The starting design is an 89-residue minibinder that rests two helices against a YbjN domain-containing protein from Corallincola. The structures and verdicts here all come from computation, with no affinity ever measured.

Target: MVDTLIRPDRDQIQHWLDSFSVETYLCDNCQAIHLTALQRCEGVMEARLFTDPEWVLLSCEAELKPTGLLPLLGEMGNLNATYPTTKIFVDIQDSTLPRLVVSQSLYVGAGVTLKQFEHFFTQTSEIIEQVVGECNDNGVLMPNDEEAPVEASSTNTVH

Starting binder: NLRPGEEEFRYVVPDTDDFQAMLAFIFRRAAQPGEAVKAGRLLVAYLRQVAEDSADEDYPSWADVTVRIMRGGFTVSVQPAKSPDRRRQ

In silico complex, binder last:
């Protein structure tokens, strides 16, 4: 293994994730890599990795119960102090419920190694799981619909 | 008496410190440029959830809340109320 500094594009990031056995997919409408395991976490709407020439950004969005908004805002300082490498905040949009956002960026403008990216991805994923888990334990996230027909189909039938 | 494009929402919710804190938050957010309609819709989402969550509970004080959403903003009316009728779903 060579400690080569690379300014990774999306294809390189996807190749690195494949080498870690991380399940991903691309969507038609965005440049982001979707992270399947994180999106299966209770409460998570989307978990995506974005790329641009200067930054790689891993971002997780979870939908809040409206009654969970103010308690979560009251804890926001403690959350960011506990997880100081990430940005944790609430995004309020026009026509949807508020969203908890947990994100971390990695500067790649001067190049990064595979090992640096692996640490970034692993650390960020662990923090997301911890924060989302704590929020679920406190009852502030909207539940996922685990009984969706798609999941029934995916346990599928090769029987 | 709604104009075209206006929406009206009405809920009966417990009149608690949490409800009053949410109202205060909504009005502060609504004062920011371009945020009024978002704040009104957030209030409606909040009221809907609280009304659902409180349907089988007893509280010492209740509020009848009407929210109107229109171009550029919203209005809210709050009046004392009795607990909601449980026979309705």
């Amino acid at each position: 293994m060579v400690d080569t500094l690379i300014r990774p594009d999306r294809d390189q990031i996807q190749h690195w994730l494949d080498s870690f056995s991380v399940e991903t997919y691309l969507c038609d409408n965005c440049q982001a890599i979707h992270l399947t395991a994180l999106q299966r976490c209770e409460g998570v709407m989307e978990a995506r990795l974005f790329t641009d020439p200067e930054w790689v950004l891993l971002s997780c969005e979870a939908e809040l119960k409206p009654t969970g908004l103010l308690p979560l805002l009251g804890e926001m300082g403690n959350l960011n102090a506990t997880y100081p490498t990430t940005k944790i905040f609430v995004d309020i949009q026009d026509s949807t419920l508020p969203r908890l956002v947990v994100s971390q960026s990695l500067y790649v403008g001067a190049g990064v190694t595979l090992k640096q990216f692996e640490h970034f991805f692993t650390q960020t994923s662990e923090i997301i799981e911890q924060v989302v888990g704590e929020c679920n334990d406190n009852g502030v996230l909207m539940p996922n619909d685990e009984e969706a027909p798609v999941e029934a189909s995916s346990t599928n039938t090769v029987h | 008496n709604l104009r075209p494009g206006e929406e009206e929402f009405r809920y009966v919710v417990p009149d608690t410190d949490d409800f009053q804190a949410m109202l205060a938050f909504i009005f502060r957010r609504a004062a920011q440029p371009g945020e009024a309609v978002k704040a009104g819709r957030l209030l409606v989402a909040y009221l809907r959830q609280v009304a659902e969550d409180s349907a089988d509970e007893d509280y010492p004080s209740w509020a009848d809340v009407t929210v109107r959403i229109m171009r550029g903003g919203f209005t809210v009316s709050v009046q004392p109320a009795k607990s909601p009728d449980r026979r309705r779903q």

From the binder's first helix, Met22, Phe25 and Arg29 cover a greasy target patch made of Leu69, Leu70, Leu73 and Ile92. On its second helix, Lys38 forms a salt bridge to target Asp94, Leu42 and Tyr46 sit against target prolines, and Gln49 hydrogen-bonds to target Thr67. Each step changes residues of the best binder so far, called the parent.

Q: Binder Lys38 pairs with target Asp94, Leu42 meets target Leu69 and Pro98, and Ala45 grazes target Pro66 and Leu97. Does K38R/L42M/A45L compromise binding relative to the parent?

A: Yes, predicted binding falls sharply. The variant has no reliable placement, so its contacts can't be read. The first two changes are chemically mild, but leucine may need more room than position 45 offers.

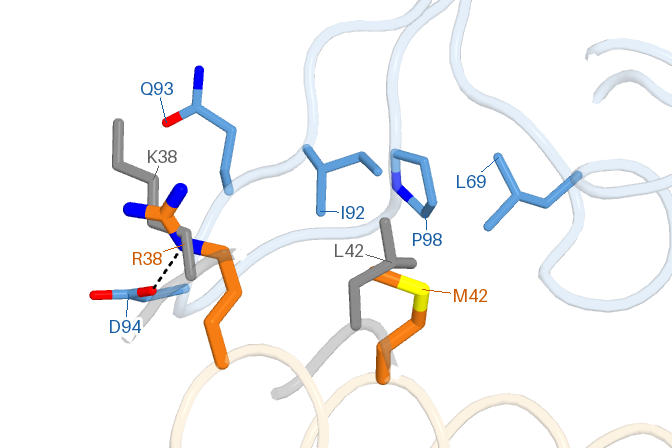
K38R/L42M near target Leu69, Asp94 and Pro98, with old side chains in gray, new ones in orange and target residues in blue. In every panel, a dashed line is a polar contact in that particular model; some don't hold up in repeat predictions, and the text doesn't count them.

Q: Binder Phe25 touches all four residues of the greasy patch, Leu42 borders it, and Tyr46 lies against target Pro66 and Thr67. Weaker or stronger: the binder with F25L/L42K/Y46R?

A: Much weaker, by prediction, and its position becomes uncertain. Losing two aromatic rings while bringing two charges onto a largely nonpolar surface is a plausible cause.

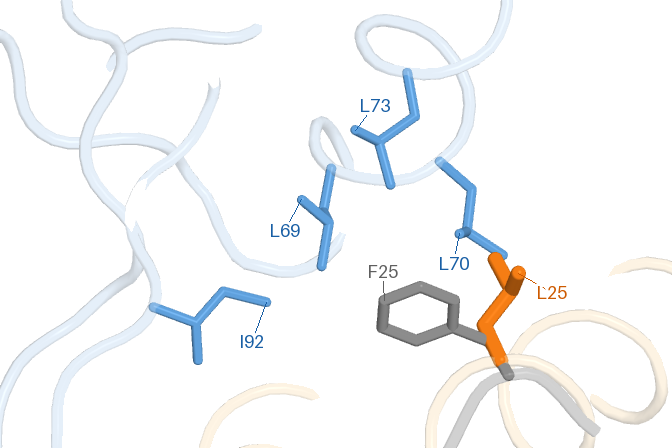
F25L beside target Leu69, Leu70, Leu73 and Ile92.

Q: Hey, M22F/F25L/Q49H: good idea or bad idea for binding? Binder Met22 and Phe25 share target Leu70, while Gln49 bonds to target Thr67.

A: Bad idea; modelled binding drops steeply, leaving no dependable complex. F25L appears again, hinting that leucine can't cover the patch as the ring does, though histidine could also disturb the hydrogen bonds.

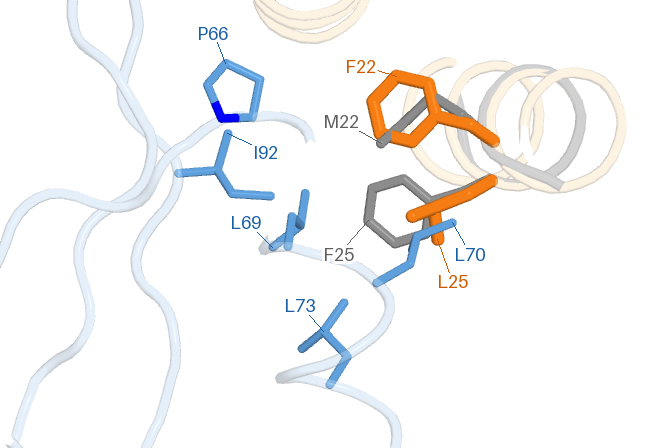
M22F/F25L with target Pro66, Leu69, Leu70, Leu73 and Ile92.

Q: Binder Ala21 brushes target Leu70, Ala45 skims target Pro66 and Leu97, and Lys38 makes the salt bridge. Would you say A21S/K38R/A45V pushes affinity up or down?

A: Down a long way, in the prediction, with no trustworthy contacts. As in the first step, K38R arrives with a larger residue at 45, so their effects can't be separated.

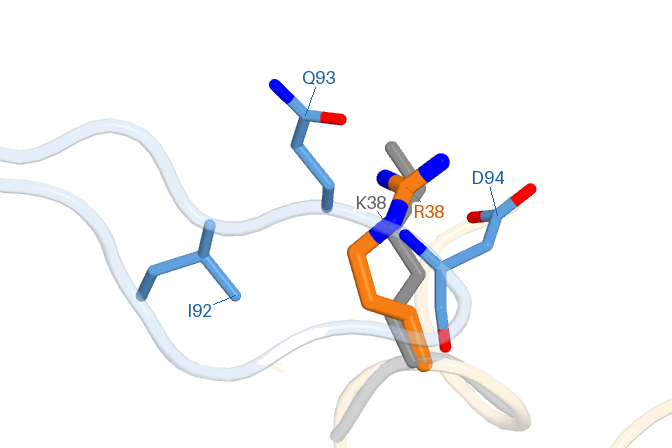
K38R beside target Ile92, Gln93 and Asp94.

Q: Binder Phe27 and Glu57 have no lasting contact with the target, whereas Gln49 holds target Thr67. Does F27A/Q49E/E57K compromise binding relative to the parent?

A: No, it's a predicted improvement, and this becomes the parent. Glu49 keeps glutamine's packing and hydrogen bonds with Thr67, including the one to its backbone, while Ala27 and Lys57 stay out of the interface. A negative charge may suit nearby target Lys65, but the unchanged contacts don't explain the gain.

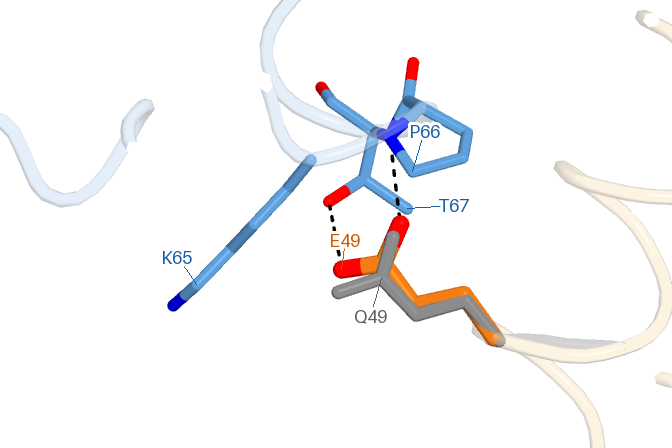
Q49E with target Lys65, Pro66 and Thr67.

Q: Binder Arg29 leans on target Ile92, while Glu52 and Ser77 have no regular target partner. Weaker or stronger: the binder with R29L/E52D/S77P?

A: Stronger, as modelled, so all three changes carry forward. Leu29 still meets Ile92, and binder Lys38 now also presses against that residue and hydrogen-bonds to its backbone. Leucine is plausibly a better neighbour for isoleucine than charged arginine is. Asp52 and Pro77 make no lasting target contact but could affect the binder's shape.

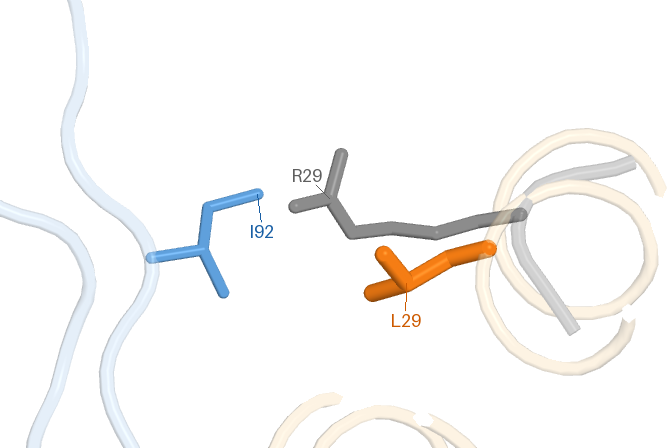
R29L next to target Ile92.

Q: Binder Met22 rests on target Leu70, which Ala21 just reaches, and Ala45 grazes target Pro66 and Leu97. So, A21L/M22N/A45L: good idea or bad idea?

A: Bad idea; expected binding plunges, and no clear placement emerges. Polar asparagine is probably a poor partner for Leu70, and the two new leucines may crowd the interface.

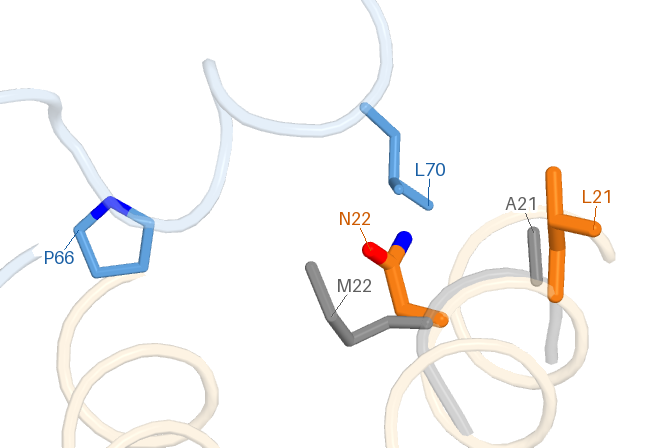
A21L/M22N near target Pro66 and Leu70.

Q: Binder Leu42 now sits against target Ile92 and Pro98, Glu49 reaches target Lys65 as well as Thr67, and Ala45 keeps its light touch. Does L42Y/A45G/E49Q push affinity up or down?

A: Far down, by computation, with the pose unresolved. Glutamine already served at 49 in the starting design, so suspicion falls more on tyrosine's bulk or glycine's tendency to loosen a helix.

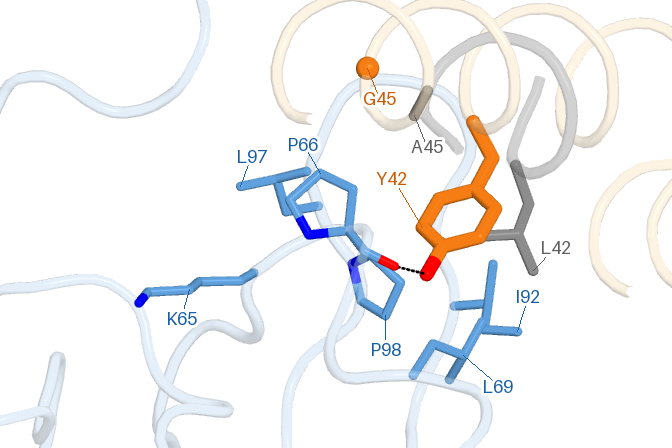
L42Y/A45G among target Pro66, Leu69, Ile92, Leu97 and Pro98.

Q: Binder Phe25 covers the greasy patch, Glu49 meets target Lys65 and Thr67, and Arg41 has no consistent target partner. Does F25R/R41N/E49Y compromise binding relative to the parent?

A: Yes, severely, according to the prediction. There is no firm complex to inspect, but arginine would put a charge among target leucines, and tyrosine may be unable to reproduce glutamate's hydrogen bonds.

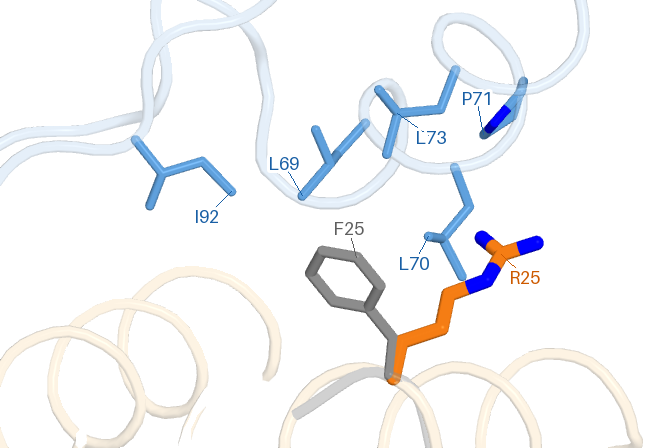
F25R with target Leu69, Leu70, Pro71, Leu73 and Ile92.

Q: Binder Phe25 and Leu42 both touch target Ile92, and Val50 only brushes target Thr67. Weaker or stronger: the binder with F25L/L42Y/V50A?

A: Predicted to be far weaker, without a settled position. Shrinking one central side chain and enlarging another probably spoils the fit, even though no charge is added.

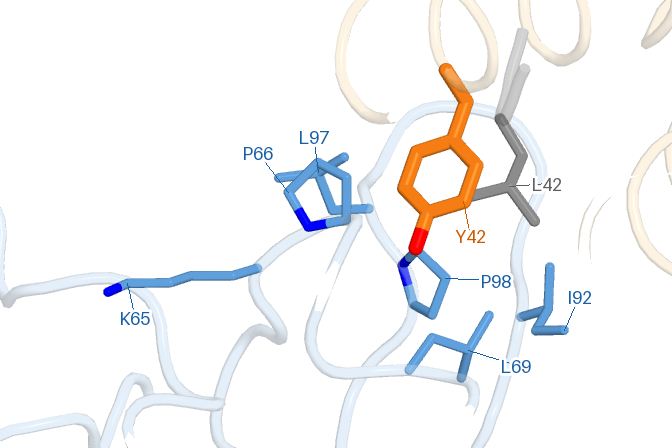
L42Y near target Leu69, Ile92, Leu97 and Pro98.

Q: How about F25M/L42N/Y46W: good idea or bad idea? Binder Phe25 spans the patch, Leu42 touches target Ile92 and Pro98, and Tyr46 covers target Pro66 and Thr67.

A: Bad idea; computed binding drops heavily and the arrangement is uncertain. Methionine lacks the flat ring, asparagine gives up nonpolar surface, and tryptophan needs extra space. Any of these could contribute.

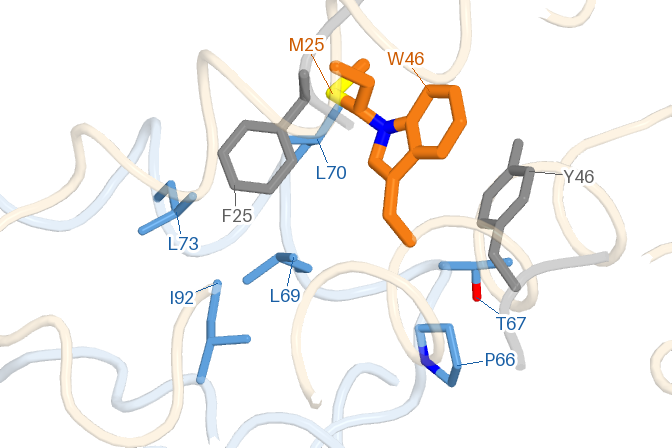
F25M/Y46W with target Pro66, Thr67, Leu69, Leu70, Leu73 and Ile92.

Q: Binder Met22 lies on target Leu70, while Asp15 and Pro84 occupy loops with no persistent target contact. What's your view: does D15Y/M22F/P84R push affinity up or down?

A: Neither direction, it seems. Predicted binding is about level, so the parent stays. Phe22 keeps the Leu70 contact, and neither new loop residue engages the target. Position 22 appears to accept another hydrophobic side chain, which points toward F25L or Q49H in the earlier M22F/F25L/Q49H loss, although the parent differed then.

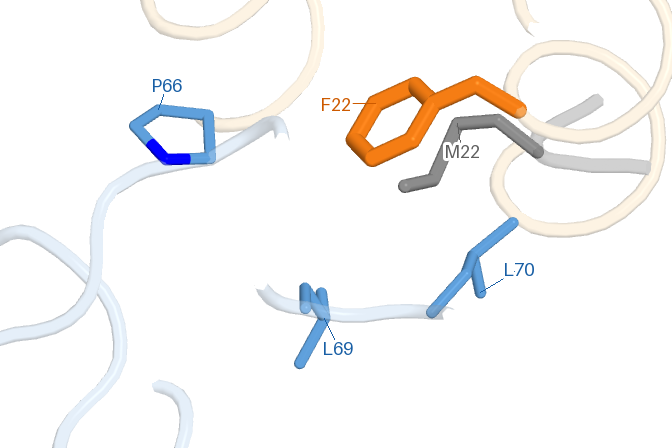
M22F beside target Pro66, Leu69 and Leu70.

Q: Binder Leu42 and Tyr46 rest on target Pro98 and Pro66 respectively, while Arg10 sits on a strand outside the interface. Does R10E/L42Y/Y46A compromise binding relative to the parent?

A: Yes, the predicted loss is large, and the contacts can't be trusted. Alanine removes the ring that covered Pro66, and tyrosine at 42 may again be too bulky.

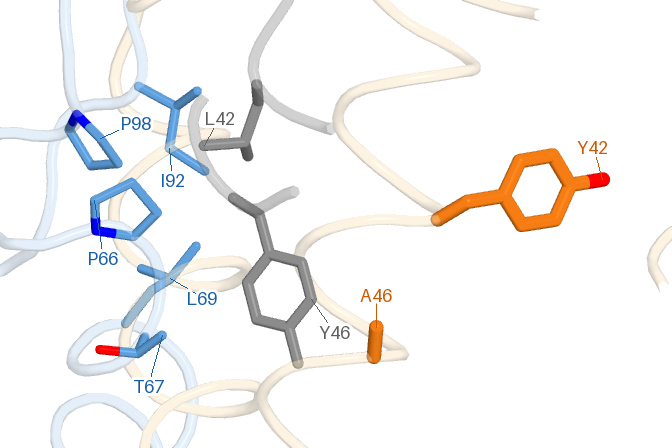
L42Y/Y46A with target Pro66, Thr67, Ile92 and Pro98.

Q: Binder Phe25 sits on the greasy patch, Ala45 skims target Pro66 and Leu97, and Glu49 meets target Lys65 and Thr67. Weaker or stronger: the binder with F25Q/A45F/E49K?

A: Much weaker in the model, with no convincing placement. Possible causes include a polar amide on the patch, crowding at 45, and repulsion between the new lysine and target Lys65.

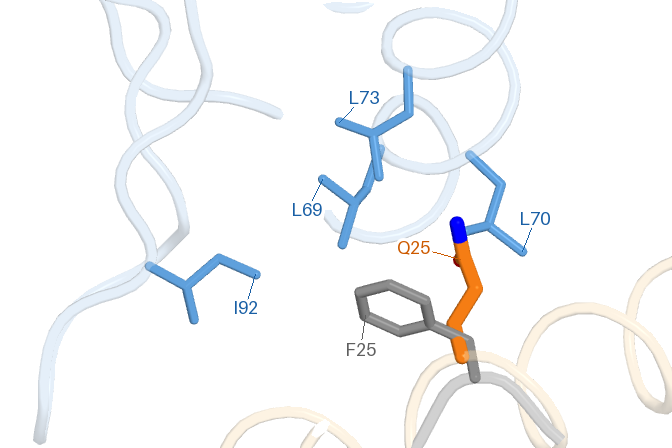
F25Q beside target Leu69, Leu70, Leu73 and Ile92.

Q: Binder Lys38 runs along target Ile92, Gln93 and Asp94, Leu42 meets target Ile92 and Pro98, and Arg41 lacks a stable contact. K38N/R41V/L42F: good idea or bad idea for binding?

A: Bad idea; predicted binding falls a long way, and the pose is in doubt. Asparagine is probably too short to make lysine's backbone hydrogen bond, and phenylalanine may not fit where leucine does.

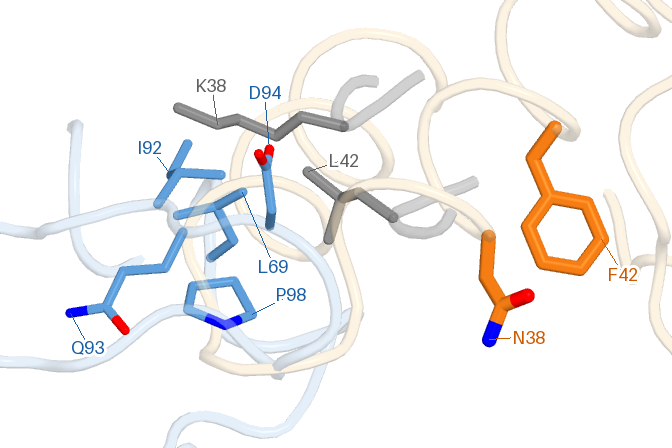
K38N/L42F near target Ile92, Gln93, Asp94 and Pro98.

The best design overall combines F27A/Q49E/E57K with R29L/E52D/S77P. It is predicted to bind far better than the start, and its interface is modelled with confidence.

Final binder: NLRPGEEEFRYVVPDTDDFQAMLAFIARLAAQPGEAVKAGRLLVAYLREVADDSADKDYPSWADVTVRIMRGGFTVPVQPAKSPDRRRQ

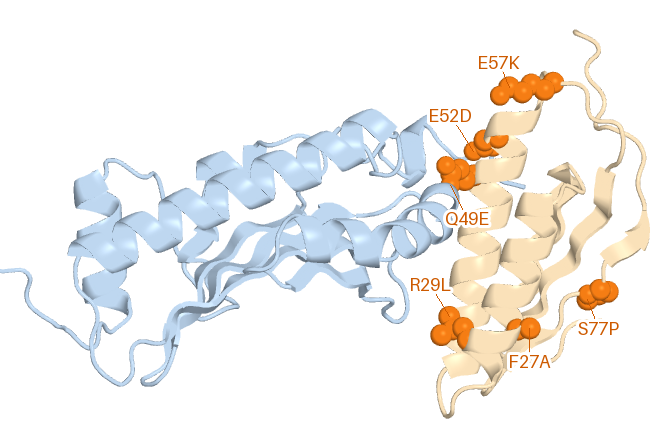
The final complex, with the target in pale blue, the binder in pale orange and side chains that differ from the start as orange spheres.

For this target, the predictions favor a closely fitted hydrophobic centre. That means binder Phe25 across target Leu69, Leu70, Leu73 and Ile92, Leu42 against target Ile92 and Pro98, and Tyr46 over target Pro66 and Thr67. Methionine or phenylalanine serves at binder position 22, and leucine suits 29. Hydrogen bonds flank this centre, from binder Lys38 to the backbone of target Ile92 and from binder Glu49 to target Thr67. Leu29 and Glu49 each arrived with other changes, so neither earns sole credit.

The predictions argue against replacing binder Phe25, Lys38, Leu42, Ala45 or Tyr46, even with similar residues. Every step that altered one of them fared far worse, though none was changed alone. The safest reading is to keep charged and polar groups off the greasy patch, avoid extra bulk at 42 and 45, and preserve the hydrogen bonds on either side.